The target was a bacterial DUF1203 domain-containing protein.

Target sequence: MHFRITGLPAEPFAELFTLSDEALWERRAMRVTADRAHAYPCRVSLTDAEPGQSLILLNYEHQPANSPFRSTYAIYIREGEQQFDRMDDVPDQLRRRLLSVRGFDVQGMLRDADVAQGTALEPVIDRLFADEQIAYLHIHMAKPGCYAARVDRA

Starting minibinder sequence: MSDEERRRQEFLEFMKEEMVEQGKLDPDEPPEAAASYPPLLHYVAQEVEEEALEETGGDAEAAAQVALDAHDSDAFDARFRAVRREYLRRR

Co-folded model of the target and the binder:
Amino acid sequence: MHFRITGLPAEPFAELFTLSDEALWERRAMRVTADRAHAYPCRVSLTDAEPGQSLILLNYEHQPANSPFRSTYAIYIREGEQQFDRMDDVPDQLRRRLLSVRGFDVQGMLRDADVAQGTALEPVIDRLFADEQIAYLHIHMAKPGCYAARVDRA
Amino acid sequence: MSDEERRRQEFLEFMKEEMVEQGKLDPDEPPEAAASYPPLLHYVAQEVEEEALEETGGDAEAAAQVALDAHDSDAFDARFRAVRREYLRRR
């Protein structure tokens, strides 16, 4: 089947990059500088920051559904990112990692889940979406636990 | 110390206190260590997961099991602490 993976839209975060460090801290956000590859996975473009790049760490409500599964977690974003939005294309950020894949219905209730290496993500997407009650998937990093991406049927 | 630096230090000390209470940080580590935990966890976890793929010849199911076992190992914790010491030493 065909699927669409999306990162977060960039527009809601644009103001954060204009704020002082003090103003960011008032929002429980902080500016950081990447010190090594593959340590700072950005959630808009679904790319890892390169050493020396500036980022913002902030709390984000990645599951806003009116359900018991409403959830927030810390994410990284970079200035000037373009939202990853591709059909049948798994970004390298996900390919290289072990993933927790969570299937939600239209009420935002968790119906099924799996753990998979990103190199074998497509079969997991196909299996989960075989359940017609699953409306979308959320991908989290398995060990750190943080939200990464959304998957829709395309 | 500027007001900005003071507020940053206060935030880092708050995060440290929470992480020490949860057993994720040692009490004798500097407050800056609290900010290092998320990115260094991403880094070490990703390295272990790629190593699992190499070890299993790209067999994704076998690699997932190897990675899961490695995530819960004492070797992972030791590796994570070593990377964090190196990170903090550069600061």

All structures were computer-generated, and every effect on binding was predicted from them rather than measured.

## Mutant 1: Tyr43

Entry for tyrosine 43 to glutamate, in binder helix 2: relative to the starting design, predicted binding stayed about the same. The ring had rested against target Arg36 and Ala39, whereas glutamate formed a salt bridge with Arg36. Binder Leu41 and Gln46 also lost some packing, so the new charge pair may only have offset the losses. The starting design remained the running best.

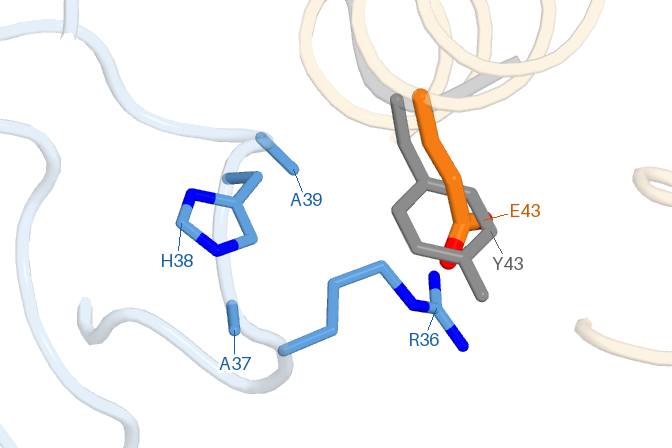
Tyrosine 43 (gray) to glutamate (orange), with target Arg36, His38 and Ala39 in blue. Throughout, dashed lines are the polar contacts of just the one model drawn; some don't hold up in repeat predictions, and the text doesn't count them.

## Mutant 2: Arg90

I'd call arginine 90 to lysine, in binder helix 4, neutral for predicted binding. Arginine had paired with target Asp35 while sitting near the like-charged Arg36; lysine made no steady contact. An attraction and a repulsion disappeared together and perhaps cancelled. Arginine was retained.

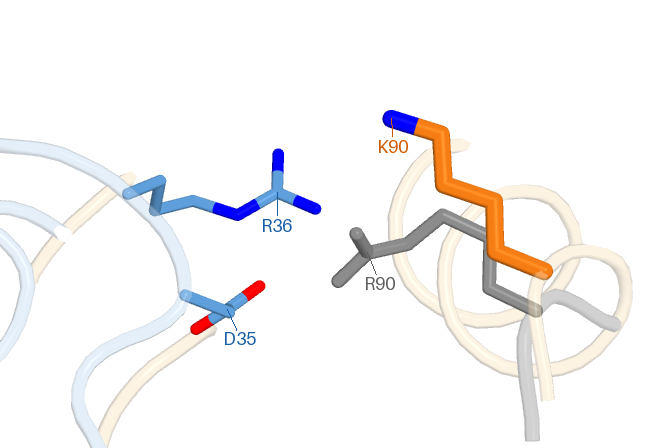
Arginine 90 to lysine, beside target Asp35 and Arg36.

## Mutant 3: Pro39

Predicted affinity following proline 39 to serine, in binder helix 2, turned out far higher. Serine kept proline's packing against target Ala39 and Tyr40, and added a hydrogen bond to Tyr40 and a backbone hydrogen bond to target Tyr76. Proline has neither a hydroxyl nor a backbone amide hydrogen, so serine probably satisfied polar groups that it could not. This mutant became the running best.

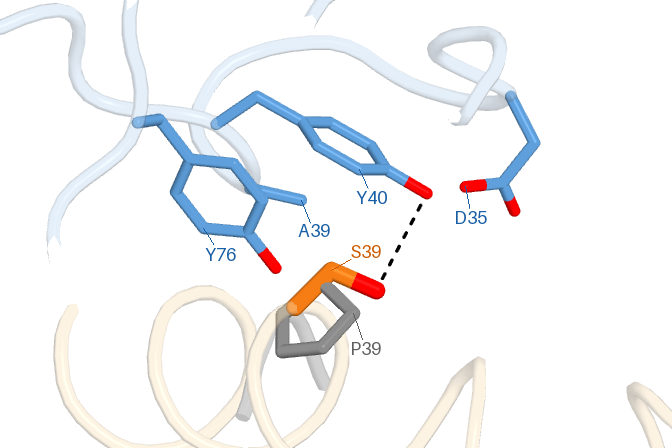
Proline 39 to serine, with target Ala39, Tyr40 and Tyr76.

## Mutant 4: Ala64

With alanine 64 to leucine included in helix 3, the binder was expected to underperform the running best. Alanine had only grazed target Leu98 and Gln117. Leucine reached Leu98, but binder Leu68 lost target Val115, and binder Leu41 lost target Lys143. The extra bulk may have shifted how the helices sat. Alanine stayed.

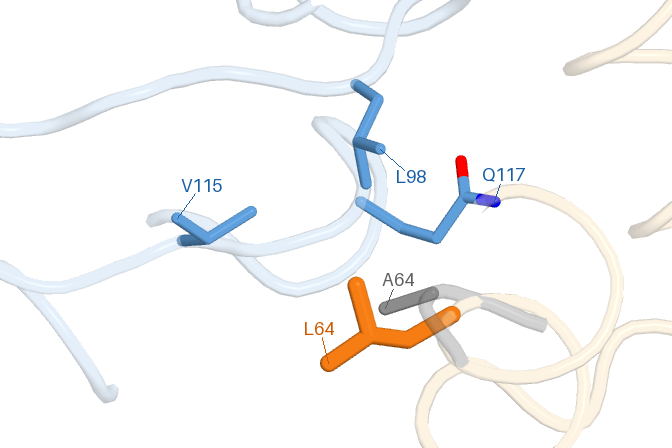
Alanine 64 to leucine, with target Leu98, Val115 and Gln117.

## Mutant 5: Phe11

Consequence of phenylalanine 11 to proline, in binder helix 1: weakened predicted binding. The ring had spanned target Trp25 and Met30, while proline touched only Trp25. Neighbouring contacts rearranged, with binder Arg7 losing its salt bridge to target Glu22 and binder Arg8 exchanging target Trp25 for Glu26. Both the smaller surface and proline's tendency to distort helices could have contributed. The substitution was dropped.

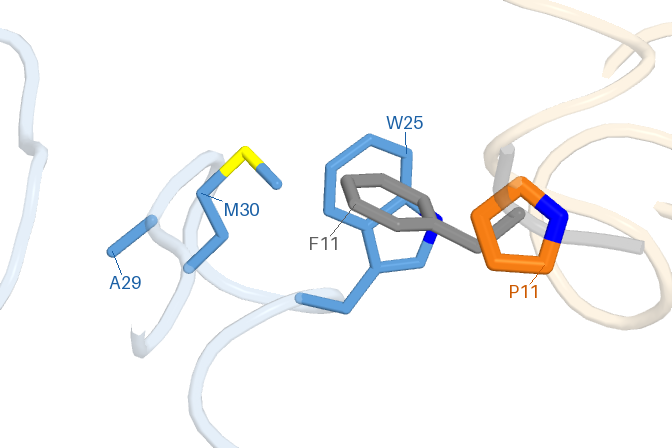
Phenylalanine 11 to proline, near target Trp25 and Met30.

## Mutant 6: Leu40

Entry for leucine 40 to tryptophan, in binder helix 2: relative to the running best, modelled binding deteriorated. Leucine had lain against target Arg36, but tryptophan merely brushed Asp35, and binder Leu68 lost its contact with target Val115. The large, rigid indole apparently found no surface to settle on. Leucine was kept.

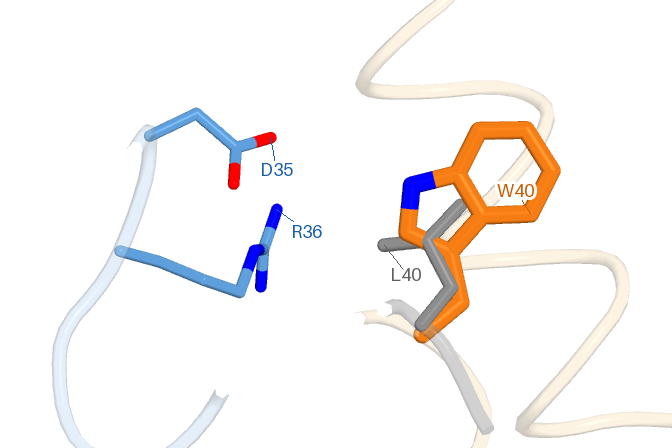
Leucine 40 to tryptophan, with target Asp35 and Arg36.

## Mutant 7: Ala45

I'd call alanine 45 to glutamine, in binder helix 2, a heavy loser for predicted binding. The methyl group had sat against target Lys143; glutamine lay against Pro144 instead. Binder Leu40, Leu41 and His42 lost packing with target Arg36, Lys143 and Pro144, respectively, and new polar contacts to target Arg97 and Asp35 did not compensate. The site probably had too little room for a long side chain, and alanine stayed.

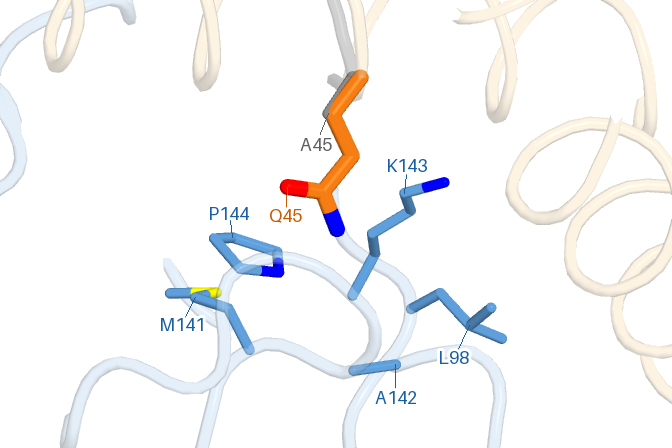
Alanine 45 to glutamine, with target Leu98, Met141, Lys143 and Pro144.

## Mutant 8: Tyr43

Computed affinity following tyrosine 43 to phenylalanine turned out essentially unchanged. The ring still covered target Arg36 and Ala39, although binder Gln46 slipped away from target His38. The tyrosine hydroxyl therefore seemed to contribute little. The running best was not replaced.

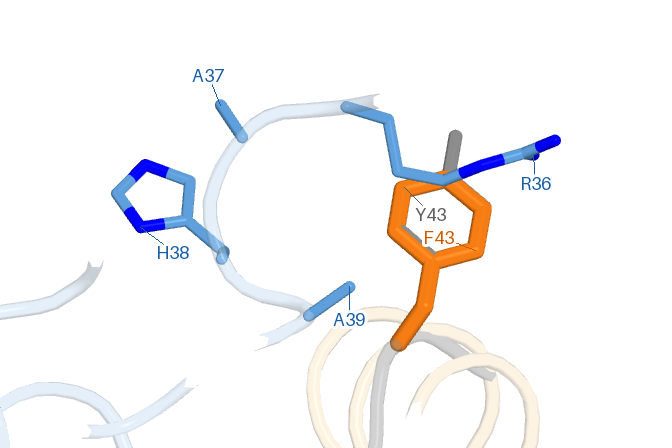
Tyrosine 43 to phenylalanine, beside target Arg36, His38 and Ala39.

## Mutant 9: Phe76

As long as phenylalanine 76 to tyrosine was included in helix 4, the binder was predicted to fall far short of the running best. Both rings touched target Lys143. Elsewhere, binder Arg7, Leu40 and Leu68 lost contacts with target Glu22, Arg36 and Val115, while binder Glu4 came near target Glu26 and Arg28. The added hydroxyl may have disturbed the binder's own packing, but the local contact did not explain so large a drop. Phenylalanine was retained.

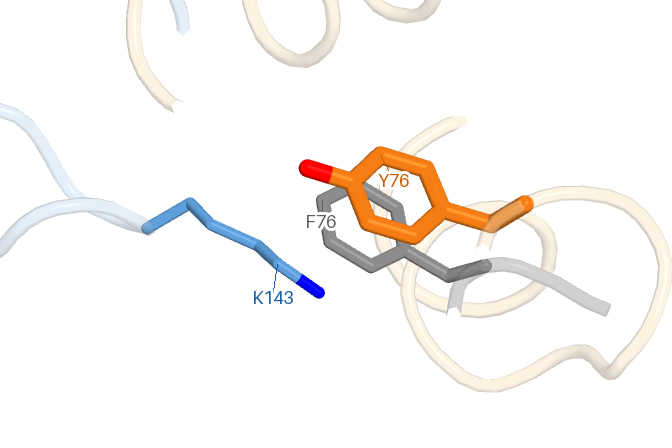
Phenylalanine 76 to tyrosine, next to target Lys143.

## Mutant 10: Tyr43 and Val83

Consequence of tyrosine 43 to methionine together with valine 83 to tyrosine: greatly weakened predicted binding. Methionine kept the packing against target Arg36 and Ala39, and position 83, in binder helix 4, hardly reached Arg36 with either side chain. Binder Phe11 lost target Met30, and binder Leu40 lost Arg36. These modest changes left the size of the drop unexplained, and neither substitution could be blamed alone. Both were discarded.

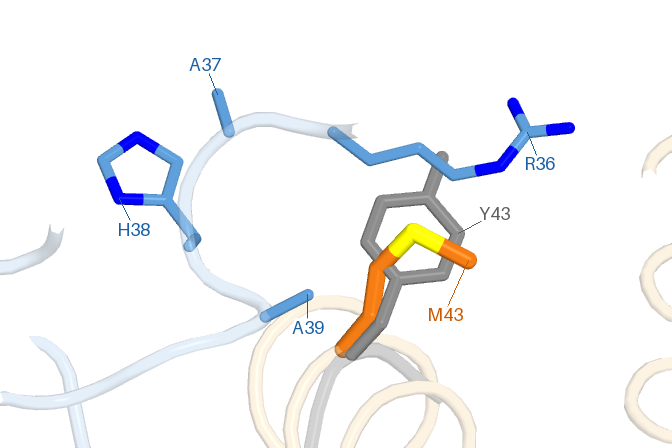
Tyrosine 43 to methionine, with target Arg36, His38 and Ala39.

## Mutant 11: Ser39 and Gln46

Entry for serine 39 to valine with glutamine 46 to aspartate, both in binder helix 2: predicted binding deteriorated sharply. Serine had hydrogen-bonded to target Tyr40 and Tyr76, and glutamine had lain against target His38, Arg96 and Arg97, with a hydrogen bond to Arg96. The mutant could not be placed reliably on the target, so its contacts were unknown. Valine's lack of a hydroxyl or aspartate's shorter reach might have mattered, but their effects were inseparable. Neither was carried forward.

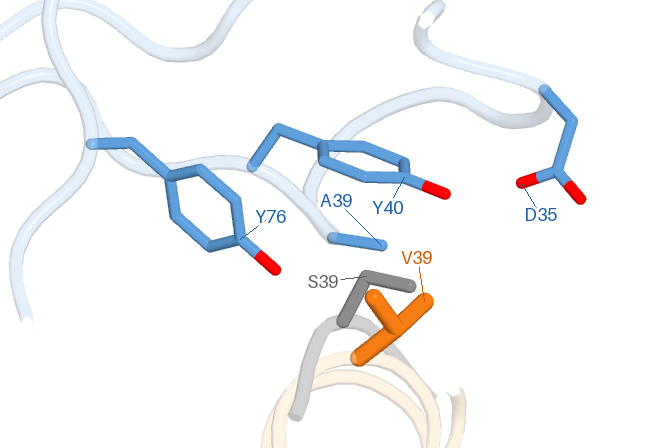
Serine 39 to valine, with target Ala39, Tyr40 and Tyr76.

## Mutant 12: Leu41

I'd call leucine 41 to glutamine, in binder helix 2, a loser for modelled binding by a wide margin. Leucine had nestled against target Lys143 and Pro144; glutamine scarcely met either, and binder Leu40 lost target Arg36. A proline ring and the carbon chain of a lysine offer a nonpolar surface, which likely suited leucine better than an amide. Leucine stayed.

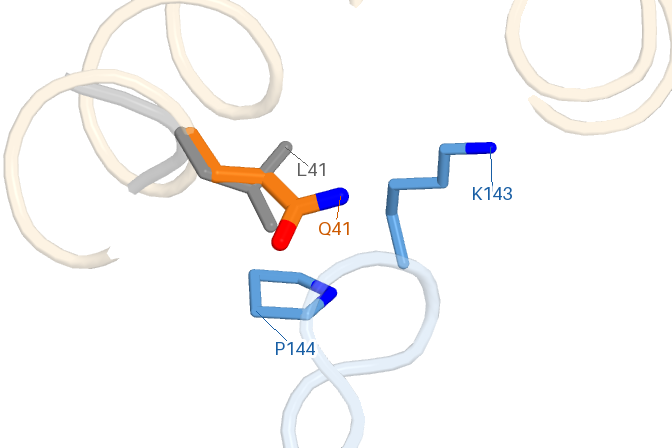
Leucine 41 to glutamine, beside target Lys143 and Pro144.

## Mutant 13: Glu50

Predicted affinity following glutamate 50 to leucine, in binder helix 2, turned out about the same. A salt bridge with target Arg96 gave way to packing against that residue. Binder Tyr87 gained a hydrogen bond to target Asp35, while binder Leu40, Leu41 and Gln46 shed some packing. The salt bridge appeared replaceable, but the running best kept glutamate.

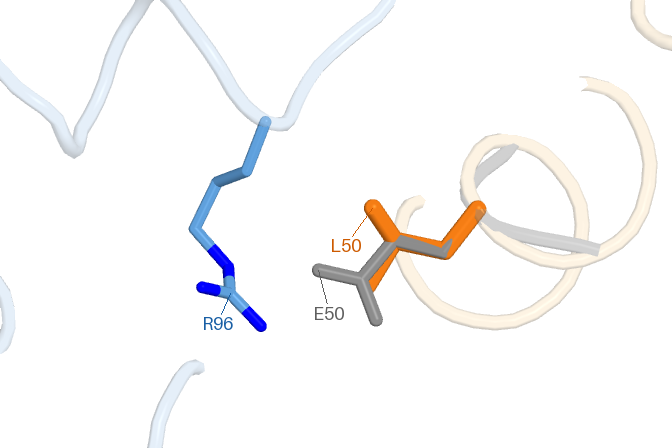
Glutamate 50 to leucine, next to target Arg96.

## Mutant 14: Tyr43

With tyrosine 43 to glutamine included, the binder was expected to outbind the running best. Ring packing against target Arg36 and Ala39 was replaced by a hydrogen bond to Arg36. Binder Ser39 also gained a hydrogen bond to Arg36, binder Gln46 to the backbone of target Arg96, and binder Tyr87 to target Asp35. This wider polar network plausibly outweighed the packing lost, including some at target Lys143 and His38. Gln43 joined Ser39 in the running best.

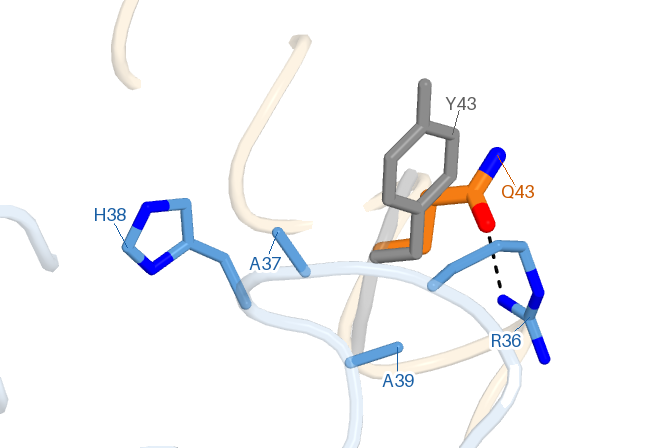
Tyrosine 43 to glutamine, with target Arg36, His38 and Ala39.

## Mutant 15: Gln43

Consequence of glutamine 43 to glutamate: preserved predicted binding. The hydrogen bond to target Arg36 became a salt bridge with some packing, so a full charge offered no evident advantage. Glutamate had also roughly matched tyrosine, which suggested that it might lie between the two, though the contacts did not settle this. Glutamine was retained.

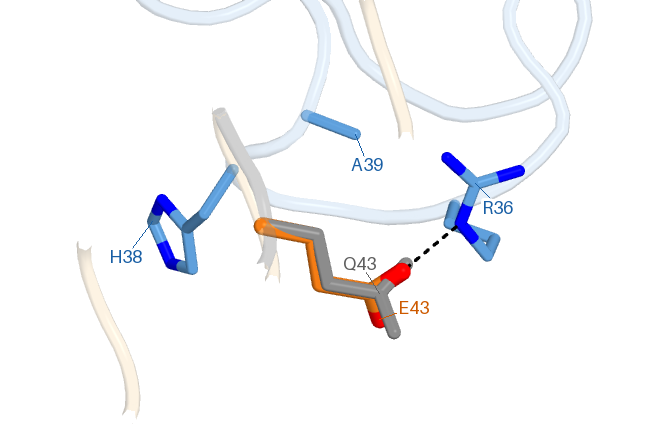
Glutamine 43 to glutamate, near target Arg36, His38 and Ala39.

## Mutant 16: Phe14 and Pro38

Entry for phenylalanine 14 to methionine with proline 38 to leucine: relative to the running best, predicted binding improved. In binder helix 1, Met14 leaned on target Arg28 as the ring had. In helix 2, Pro38 had only skimmed target Leu57 and Tyr76, whereas leucine fitted against target Tyr76 and Cys146. Binder His42 gained target Met141, binder Gln46 moved its hydrogen bond from the backbone of target Arg96 to that of His38, and binder Glu49 lost target Arg97. Fuller nonpolar packing at position 38 was a plausible cause, but neither substitution was tested alone. Both entered the running best.

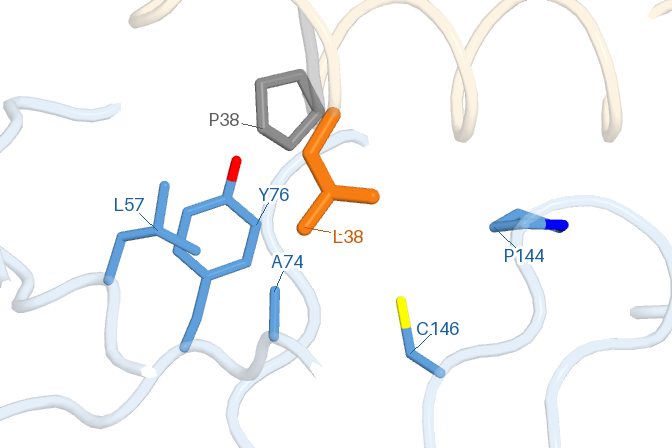
Proline 38 to leucine, with target Leu57, Tyr76 and Cys146.

## Mutant 17: Phe11 and Leu38

I'd call phenylalanine 11 to valine with leucine 38 to tryptophan a loser for predicted binding. Phenylalanine had covered target Trp25, Arg28 and Met30, of which valine kept only Trp25. Tryptophan met target Leu57 in place of Tyr76 and Cys146. Binder Met14 and Met15 moved onto Trp25, but binder Arg7 lost its salt bridge with target Glu22, and binder His42 lost target Met141. One side chain may have been too small and the other too large; their shares were unresolved. Neither was kept.

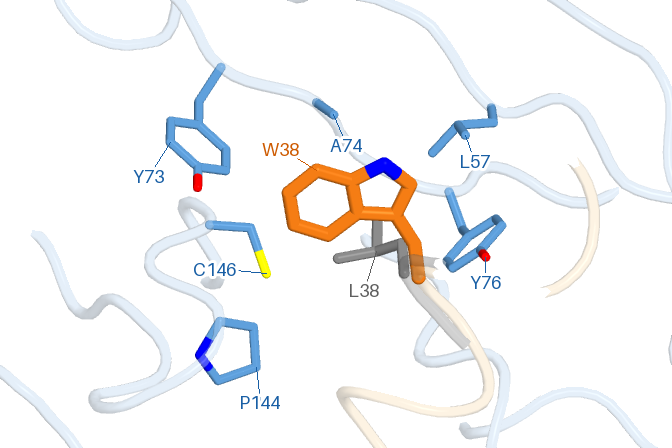
Leucine 38 to tryptophan, with target Leu57, Tyr76 and Cys146.

## The final design

The best design was mutant 16, predicted to bind far better than the start, with a confidently modelled interface. It carried phenylalanine 14 to methionine, proline 38 to leucine, proline 39 to serine and tyrosine 43 to glutamine.

Final sequence: MSDEERRRQEFLEMMKEEMVEQGKLDPDEPPEAAASYLSLLHQVAQEVEEEALEETGGDAEAAAQVALDAHDSDAFDARFRAVRREYLRRR

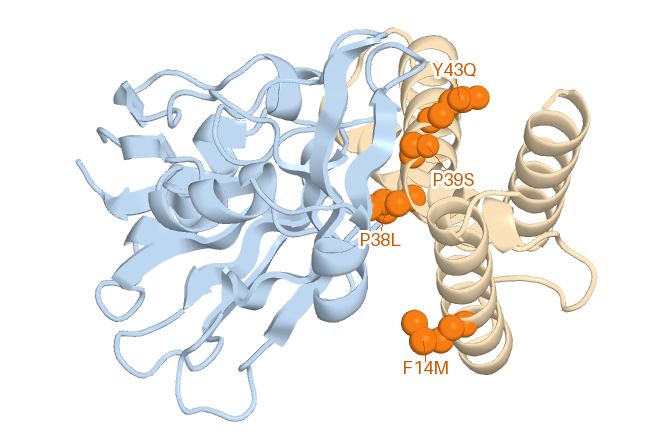
The whole final complex, with the target pale blue, the binder pale orange and the side chains that differ from the start as orange spheres.

## What the target wanted

The predictions favored an interface centred on binder helix 2. The largest gain came from a small hydrogen-bonding serine at position 39, facing target Tyr40 and Tyr76. Around it, they favored leucine at 41 and a compact alanine at 45 by target Lys143 and Pro144, and glutamine, or comparably glutamate, at 43 toward target Arg36. Leucine at 38, against target Tyr76 and Cys146, was favored in combination with methionine at 14. On the flanks, binder Phe11 covered target Trp25 and Met30, binder Leu68 met target Leu98 and Val115, and binder Phe76 lay on target Lys143.

The predictions disfavored extra bulk at binder positions 40, 45 and 64, added polarity at 41 and 76, and proline at 11 and 39. Adding or removing a salt bridge at 43, 50 or 90 made little computed difference. Overall, they favored well-placed hydrogen bonds surrounded by nonpolar side chains sized to fit.